# Nanobody designs against an SMI1/KNR4 family protein from *Lysobacter*

Target, SMI1/KNR4 family protein (possibly one domain of it): MGFKEDLLQTGLVVEQEIEGCSQEEVDALAKSIGRPLPKAYVEFLLAMGRKAGDFMAGTDTFWRHLSWLQKTAERLVAERSAAPLPESAFVFYMHQGYEFGYFLLDEGDDPPVYQFVTMKARSERVTDSLTGYFNEMLKLFRE

Starting nanobody, numbered straight along the chain: DVQLQASGGGSVQAGGSLRLSCVASQNIGIFKFAGWYRQVPGSQRERVALIFGDTTRLAGSVEGRFTISRDNAKNSIYLQMNNLKPEDSAVYYCRAVLRTAYWGQGTQVTVSS

Every structure and every statement about binding below was computed; no experiment stands behind any of them.

## CDR1 and the base of CDR3

The working design is always the best so far, here the starting nanobody. Owing to F33Y, in CDR1, the complex was predicted to weaken, so the mutation was dropped. Phe33 had packed on the target's Phe141. Tyr33 kept that packing, and its side chain gained a hydrogen bond to the backbone of the target's Met56. Nearby, however, the binder's Phe52 lost its own packing on Phe141, and Arg57 lost a hydrogen bond to the backbone of Leu12. The added polar group may have cost its neighbours more than its new bond returned.

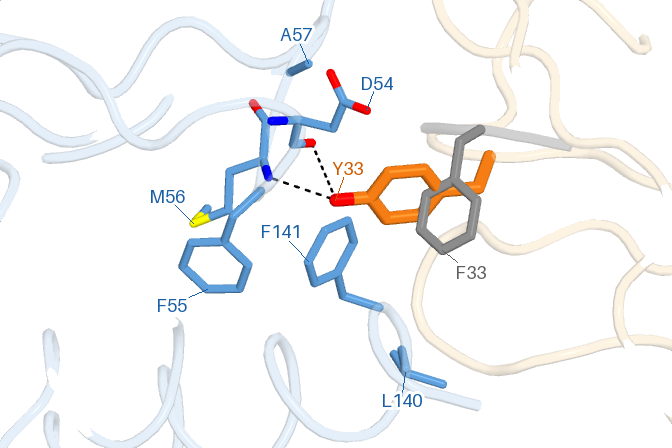
F33Y in CDR1, with the old side chain in gray, the new one in orange and target residues, including Met56, Leu140 and Phe141, in blue. These views use one predicted model apiece and draw its polar contacts as dashes; a bond that most other predictions lack is treated as absent in the text.

The next design paired I30L in CDR1 with R95K in CDR3. This variant was annotated as strongly affinity-lowering by prediction, and neither mutation was kept. Ile30 had packed on the target's Tyr98 and made a backbone hydrogen bond to His95. Arg95 had done more: its side chain formed a salt bridge with Glu143, packed on it, and hydrogen-bonded to the backbone of Leu140 and Glu143. No trustworthy placement was predicted for either new side chain. Lysine keeps the positive charge but has fewer polar groups to share among those partners, which may be part of the trouble, though the pair was not separated.

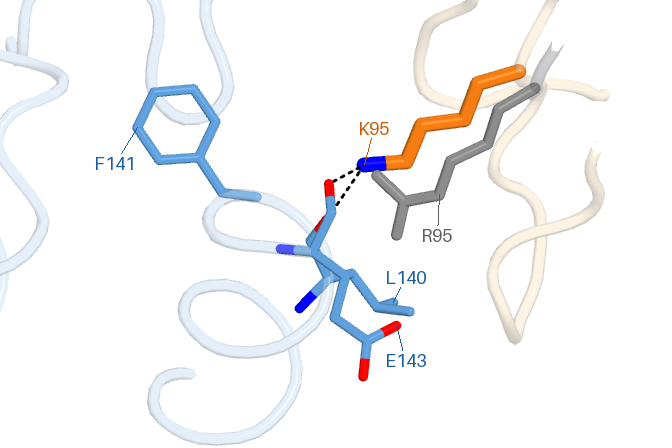
R95K in CDR3, beside the target's Leu140, Phe141 and Glu143.

With G29H in CDR1 and L98Y in CDR3 in place, predicted binding stayed about level, and the working design was left unchanged. Gly29 had offered a backbone hydrogen bond to the target's Gln96. His29 made one to His95 instead, while its side chain packed on and hydrogen-bonded with the target's Tyr98. The binder's Leu98 had packed on that same target tyrosine; its replacement, Tyr98, packed on Glu99 and hydrogen-bonded with it. New contacts seem to have replaced old ones without a net gain.

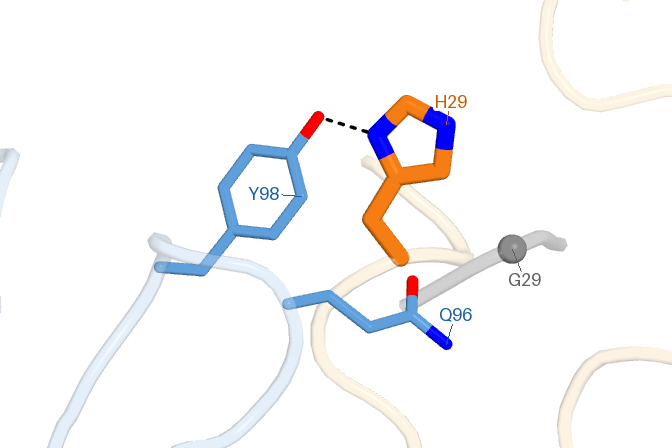
G29H in CDR1, beside the target's Gln96 and Tyr98.

## CDR3 against the target's Leu140 and Glu143

Versus the working design, the pair T55N in CDR2 and R95Y in CDR3 was predicted to bind far worse, and both were discarded. Thr55 had made only slight contact with the target's Asp54. Arg95 still held Glu143 by charge and the backbone of Leu140 and Glu143 by hydrogen bonds. The new side chains could not be placed reliably. Tyrosine is large and polar but uncharged, so it cannot replace the salt bridge, a likely contributor even though T55N came along with it.

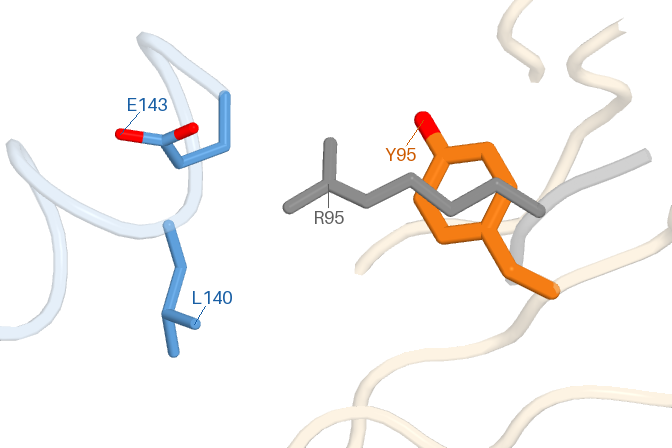
R95Y in CDR3, beside the target's Leu140 and Glu143.

If the binder underwent F33W in CDR1 and T100G in CDR3, its complex with the target was expected to form less readily. The working design stood. Trp33 kept the packing on the target's Phe141 and added Leu140, and the binder's Lys32 gained a hydrogen bond to Tyr133. Residue 100 only grazed Leu140, both as threonine and as glycine. These contacts look no poorer than before, so they do not explain the drop, and the two mutations cannot be told apart.

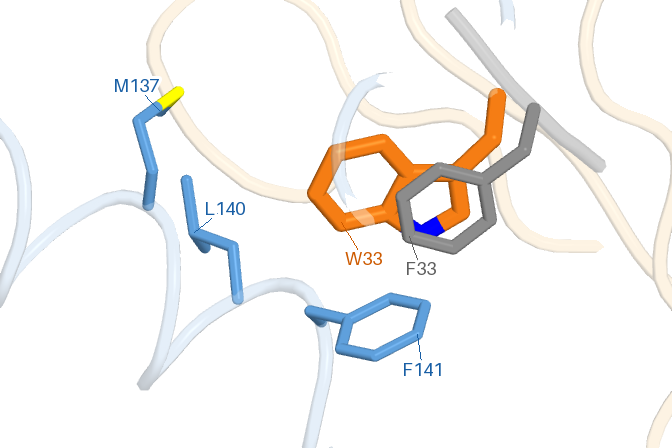
F33W in CDR1, beside the target's Met137, Leu140 and Phe141.

Owing to R95T and T100R, both in CDR3, the complex was predicted to weaken greatly, and neither mutation was carried forward. The swap removed the arginine that paired with the target's Glu143 and put another five positions along, where Thr100 had lightly touched Leu140. Neither new side chain had a dependable predicted position. Threonine is short and uncharged, so it probably could not do Arg95's work, and the arginine at 100 evidently did not make up for it.

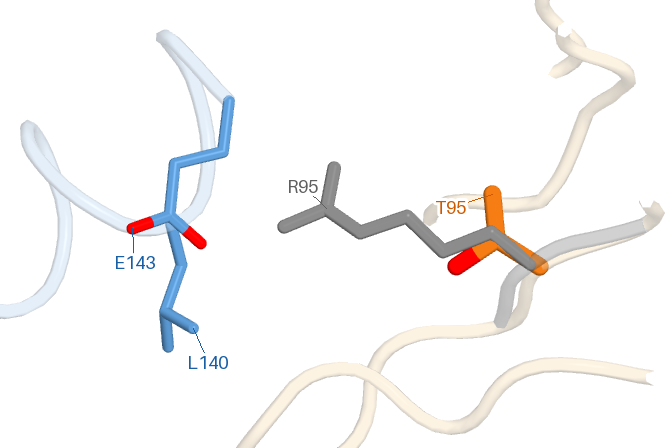
R95T in CDR3, laid onto the earlier design's pose beside the target's Leu140 and Glu143.

Variant G29R, V97Y and R99L, one mutation in CDR1 and two in CDR3, was annotated as strongly affinity-lowering in the predictions, and the working design was kept. Before the change, Gly29 made its backbone hydrogen bond to the target's Gln96, Val97 packed on Leu140, and Arg99 packed on Gln115. Afterwards none of the three new side chains could be located with confidence. With a small residue, a compact hydrophobic one and a charged one all altered together, the loss cannot be assigned to any of them.

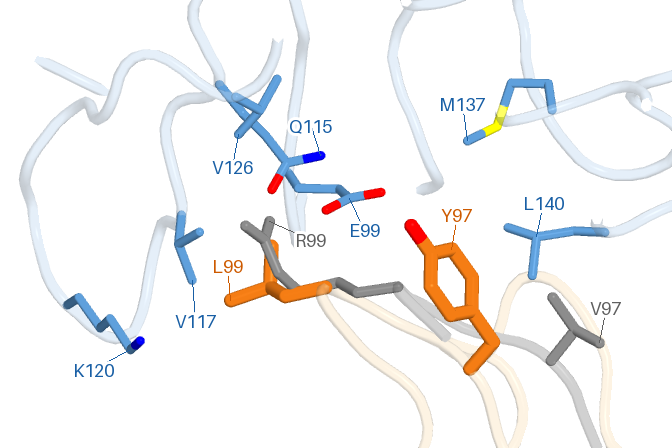
V97Y and R99L in CDR3, beside target residues including Gln115, Val126, Met137 and Leu140.

## CDR2 over the target's Asp54 loop

With F52Y in CDR2 in place, predicted binding rose, and this mutation was carried forward into a new working design. Phe52 had packed on the target's Asp54, Ala57 and Phe141. Tyr52 kept Asp54 and Ala57, exchanged Phe141 for Gly58, and added a hydrogen bond to Asp54. The binder's Arg57 now packed on Asp54 too, though it gave up its salt bridge with Glu17 and its hydrogen bond to the backbone of Leu12. A likely reason for the gain is that tyrosine keeps the aromatic ring while adding a polar group that suits an acidic neighbour.

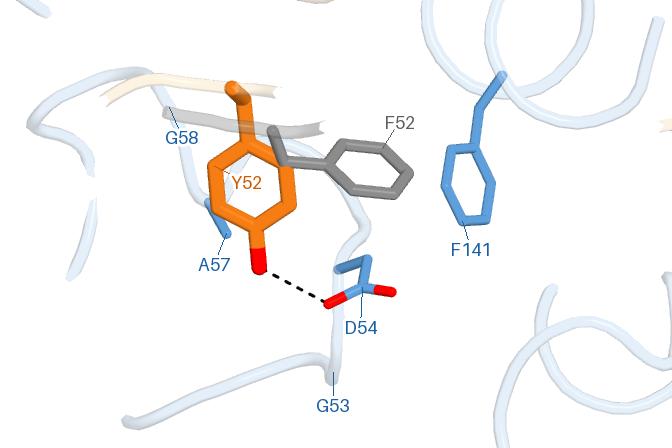
F52Y in CDR2, beside the target's Asp54, Ala57, Gly58 and Phe141.

Versus this new working design, Y52G was predicted to bind far worse, and Tyr52 was retained. Glycine left only faint contact with the target's Ala57 and Gly58; the packing on Asp54 and the hydrogen bond to it were gone. The binder's Arg57 recovered its salt bridge with Glu17, which evidently did not compensate. As this was a single mutation, the loss can be put down to removing the tyrosine side chain, probably because nothing else filled its place.

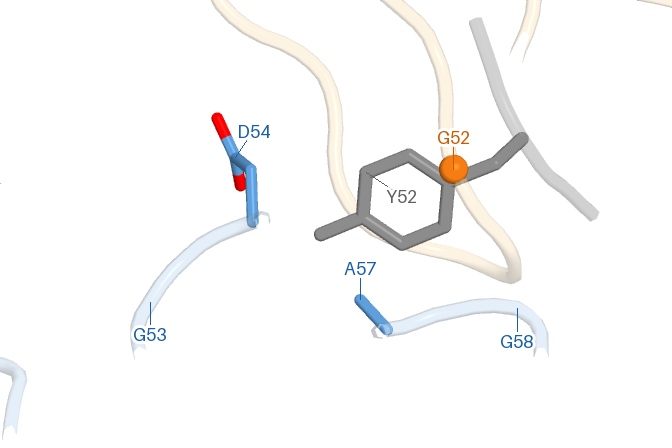
Y52G in CDR2, beside the target's Asp54, Ala57 and Gly58.

## The tip of CDR1

If the binder underwent I30L and K32Y, both in CDR1, its complex with the target was expected to form more readily. Both mutations were carried forward. Leu30 repeated the contacts of Ile30, packing on the target's Tyr98 with a backbone hydrogen bond to His95. Position 32 changed more. Lys32 had packed on His95 and formed a salt bridge with Glu99, whereas Tyr32 packed on Thr59, His95, Glu99 and Met137 and hydrogen-bonded with Tyr93 and Glu99. An aromatic ring probably suits this mixed surface better than a lysine chain does, though the two mutations were not tested apart.

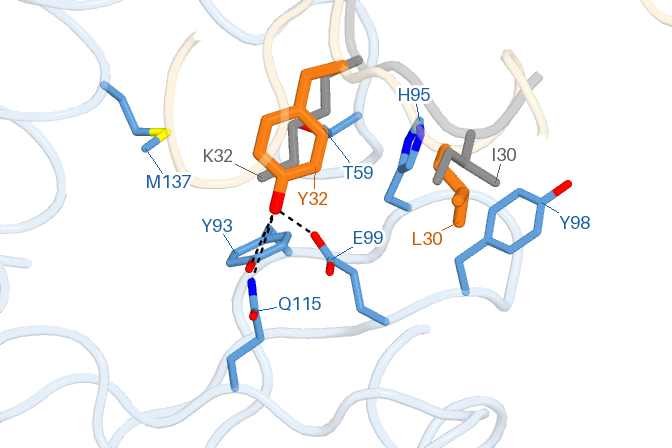
I30L and K32Y in CDR1, beside target residues including Thr59, His95, Tyr98, Glu99 and Met137.

## Where CDR1 meets CDR2

Owing to F33E in CDR1 and Y52K in CDR2, the complex was predicted to weaken greatly, and the working design did not change. Phe33 had been packing on the target's Phe141, and Tyr52 on Asp54, Ala57 and Gly58. Neither replacement could be placed with confidence. Both mutations trade an aromatic ring for a flexible charged chain, which is a poor match for packing; a lysine near the acidic Asp54 did not rescue the pair.

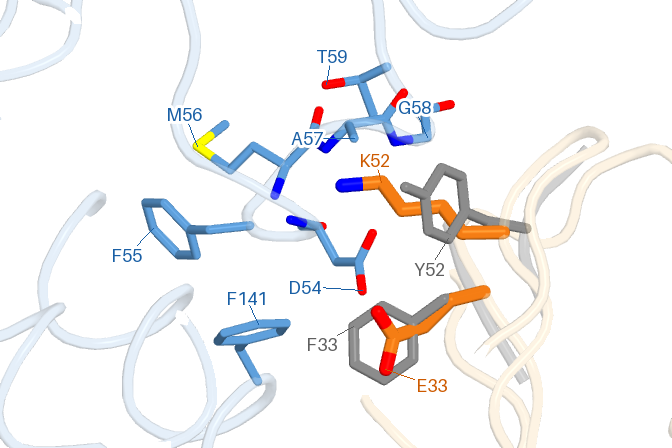
F33E and Y52K, laid onto the earlier design's pose beside target residues including Asp54, Ala57 and Phe141.

Variant F33Y with G53D, in CDR1 and CDR2, was annotated as strongly affinity-lowering by prediction, and neither mutation was adopted. Tyr33 still packed on the target's Phe141. Gly53 had made no lasting contact with the target, while Asp53 formed a hydrogen bond with Gln96. On paper the contacts had improved, so they do not account for the large predicted loss.

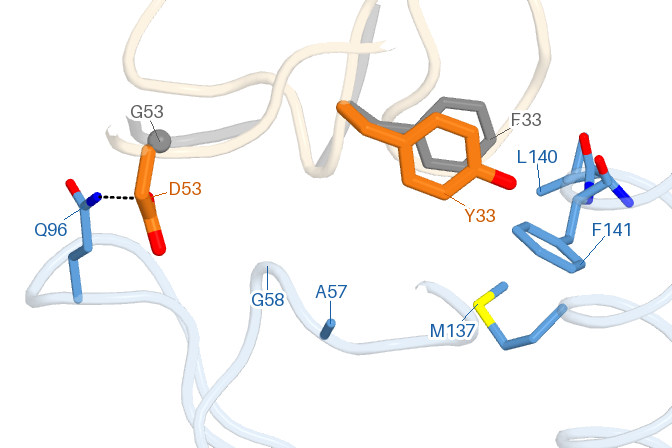
F33Y and G53D, beside target residues including Ala57, Gly58, Gln96, Leu140 and Phe141.

With F33Y alone in place, predicted binding fell sharply, and Phe33 remained. Tyr33 packed on the target's Phe141, and its side chain hydrogen-bonded to the backbone of Asp54 and Met56. Elsewhere the binder lost the packing of Leu50 on Asp54 and of Arg99 on Val126, as well as Arg47's hydrogen bond to the backbone of Phe141. Arg99 also came close to the target's Lys120, and this meeting of like charges may be one reason for the drop.

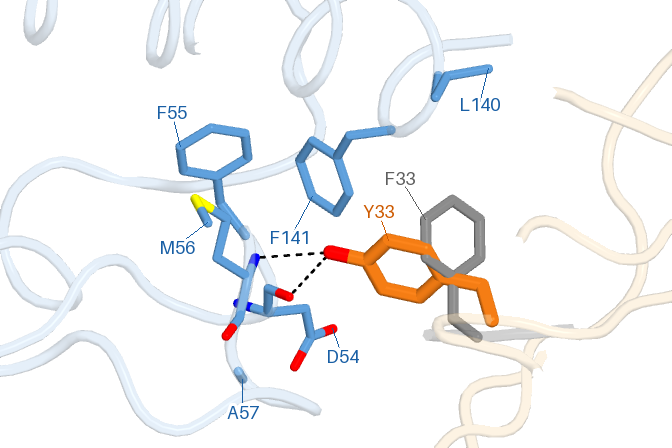
F33Y in CDR1, beside target residues including Asp54, Met56, Leu140 and Phe141.

Versus the working design, L30V in CDR1 together with R57H in CDR2 was predicted to bind far worse, and both were rejected. Val30 kept the packing on the target's Tyr98 and the backbone hydrogen bond to His95. Arg57 had packed on Asp54 and formed a salt bridge with it; His57 managed only a hydrogen bond. The binder's Asn27 also lost its hydrogen bond to the target's Tyr98, and Tyr32 its packing on Thr59. Histidine carries a positive charge less reliably than arginine, which may have weakened the hold on Asp54, but the pair leaves each share open.

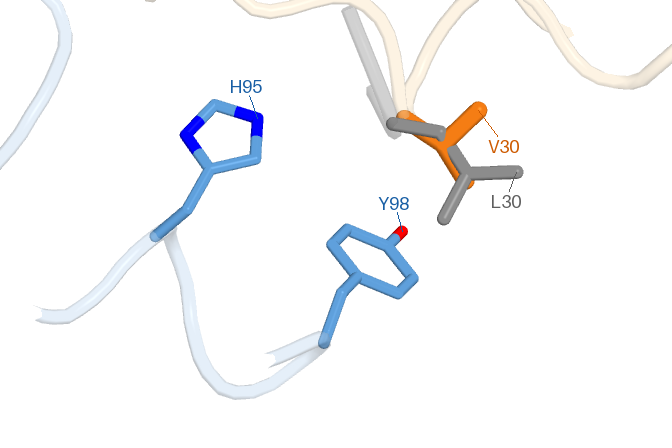
L30V in CDR1, beside the target's His95 and Tyr98.

## CDR3 and its neighbour at position 33

If the binder underwent R95M in CDR3, its complex was expected to form far less readily, and the arginine was kept. In the working design, Arg95 formed a salt bridge with the target's Glu143, packed on it, and hydrogen-bonded to the backbone of Leu140. Met95 had no reliable predicted placement. This mutation stood alone, so the loss belongs to position 95. Methionine is long but uncharged, which suggests that reach without charge is not enough here.

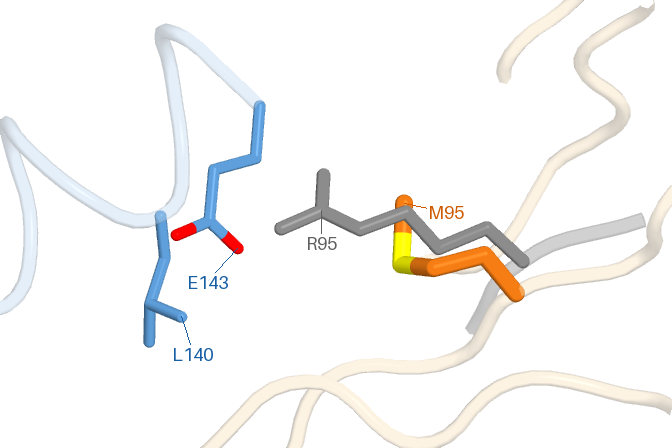
R95M in CDR3, beside the target's Leu140 and Glu143.

Owing to F33W in CDR1 and A101S in CDR3, the complex was predicted to weaken, and the working design was retained. Trp33 packed on the target's Leu140 and Phe141, one residue more than Phe33 had reached. Ser101 lightly touched Leu140 and Glu143, where Ala101 had touched only Leu140. Against that, Arg47 lost its hydrogen bond to the backbone of Phe141, and Trp103 its packing on Glu143. The bulkier ring may have displaced these neighbours, but A101S cannot be ruled out as a cause.

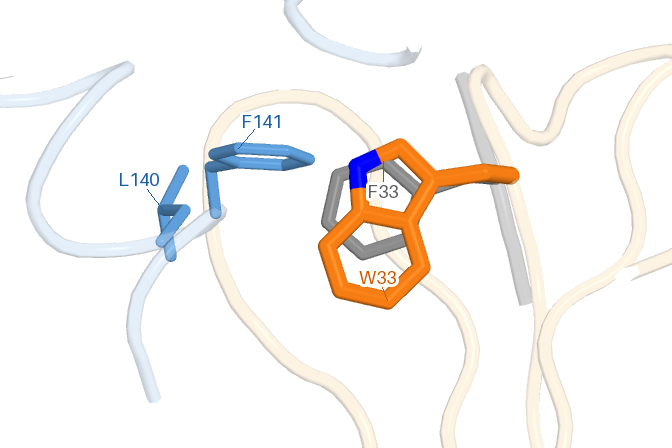
F33W in CDR1, beside the target's Leu140 and Phe141.

Variant L30R, R95Y and R99V, with one mutation in CDR1 and two in CDR3, was annotated as strongly affinity-lowering by prediction, and none was carried forward. Leu30 had packed on the target's Tyr98, and Arg95 had paired with Glu143. Arg99 formed a salt bridge with Glu136, packed on Val126 and hydrogen-bonded to its backbone. The replacements had no dependable positions. Two arginines that faced acidic target residues were lost at once, a plausible reason for the fall, though their shares remain unknown.

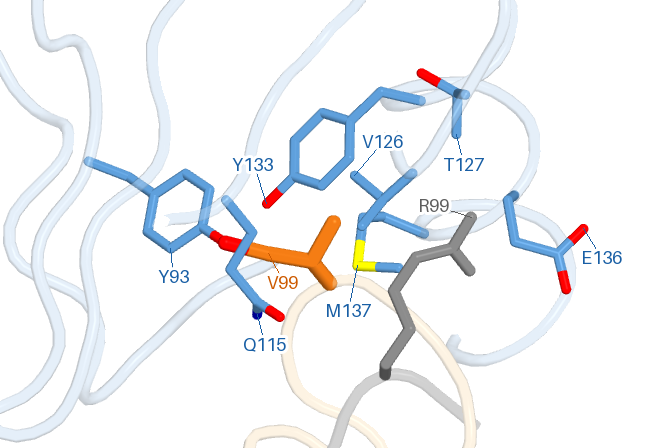
R99V in CDR3, beside target residues including Gln115, Val126, Tyr133 and Glu136.

With F33Y in CDR1, G53D in CDR2 and L98D in CDR3 in place, predicted binding rose, and all three were carried forward. Tyr33 now packed on the target's Ala57 instead of Phe141, and its side chain hydrogen-bonded to the backbone of Leu140. Asp53 brushed Gly58 and Gln96, and Asp98 brushed Met137 and Leu140. Some contacts disappeared, including Tyr32's hydrogen bond to Tyr93 and Tyr37's packing on Glu143. F33Y and G53D had already been predicted to do badly as a pair in this same background, so adding L98D made the difference between the two designs. The listed contacts do not show why.

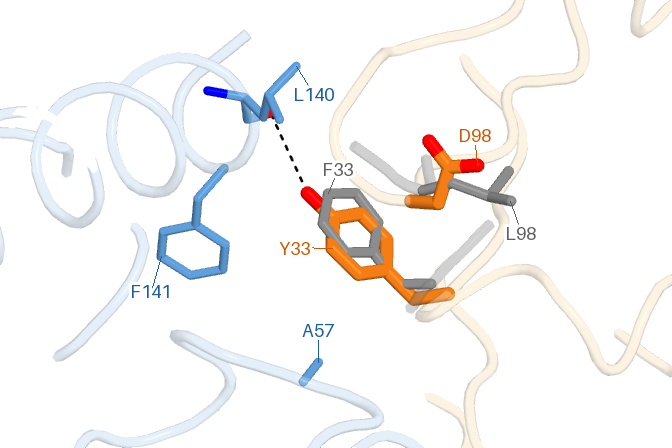
F33Y and L98D, beside the target's Ala57, Leu140 and Phe141.

## The best design

The last working design was the best overall, and it was predicted to bind far better than the starting nanobody. It carries I30L, K32Y, F33Y, F52Y, G53D and L98D: DVQLQASGGGSVQAGGSLRLSCVASQNIGLFYYAGWYRQVPGSQRERVALIYDDTTRLAGSVEGRFTISRDNAKNSIYLQMNNLKPEDSAVYYCRAVDRTAYWGQGTQVTVSS

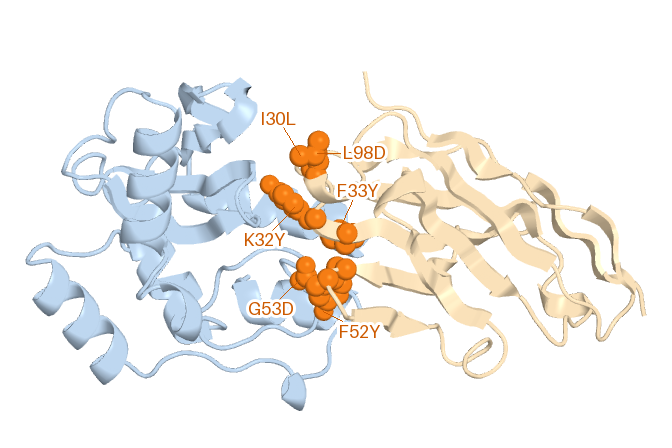
The whole final complex, with the target in pale blue, the binder in pale orange and the side chains that differ from the start as orange spheres.

## What this target wants from a binder

The predictions favor arginine at position 95 above all. It reaches the target's Glu143 and the backbone of Leu140, and lysine, tyrosine, threonine and methionine were all predicted to be far worse there. Only methionine was tested alone. Arg99, near Glu136 and Val126, also looks worth keeping, but its replacements always came with other mutations.

Over the target's Asp54, tyrosine at position 52 is favored: it outdid phenylalanine, and glycine was far worse. Lysine also failed there, though alongside F33E. Arg57 pairs with the same aspartate, and histidine looked like a poor substitute in the one pair that tried it.

At the tip of CDR1, the predictions favor a medium-sized hydrophobic residue at position 30, facing the target's Tyr98, and tyrosine at position 32, among Thr59, His95, Glu99 and Met137. Val97, against Leu140, is best left compact until a larger residue has been tested there alone.

Position 33 depends on its surroundings. Tyrosine was predicted to hurt alone and with G53D, yet it belongs to the best design once L98D is present. Tryptophan did worse in both pairs that included it. L98D is therefore worth trying with that trio, while its effect alone is unknown.

The main things to avoid are losing the charge at position 95, emptying position 52, and judging a mutation by its contact list alone, since several designs gained contacts and were still predicted to bind worse.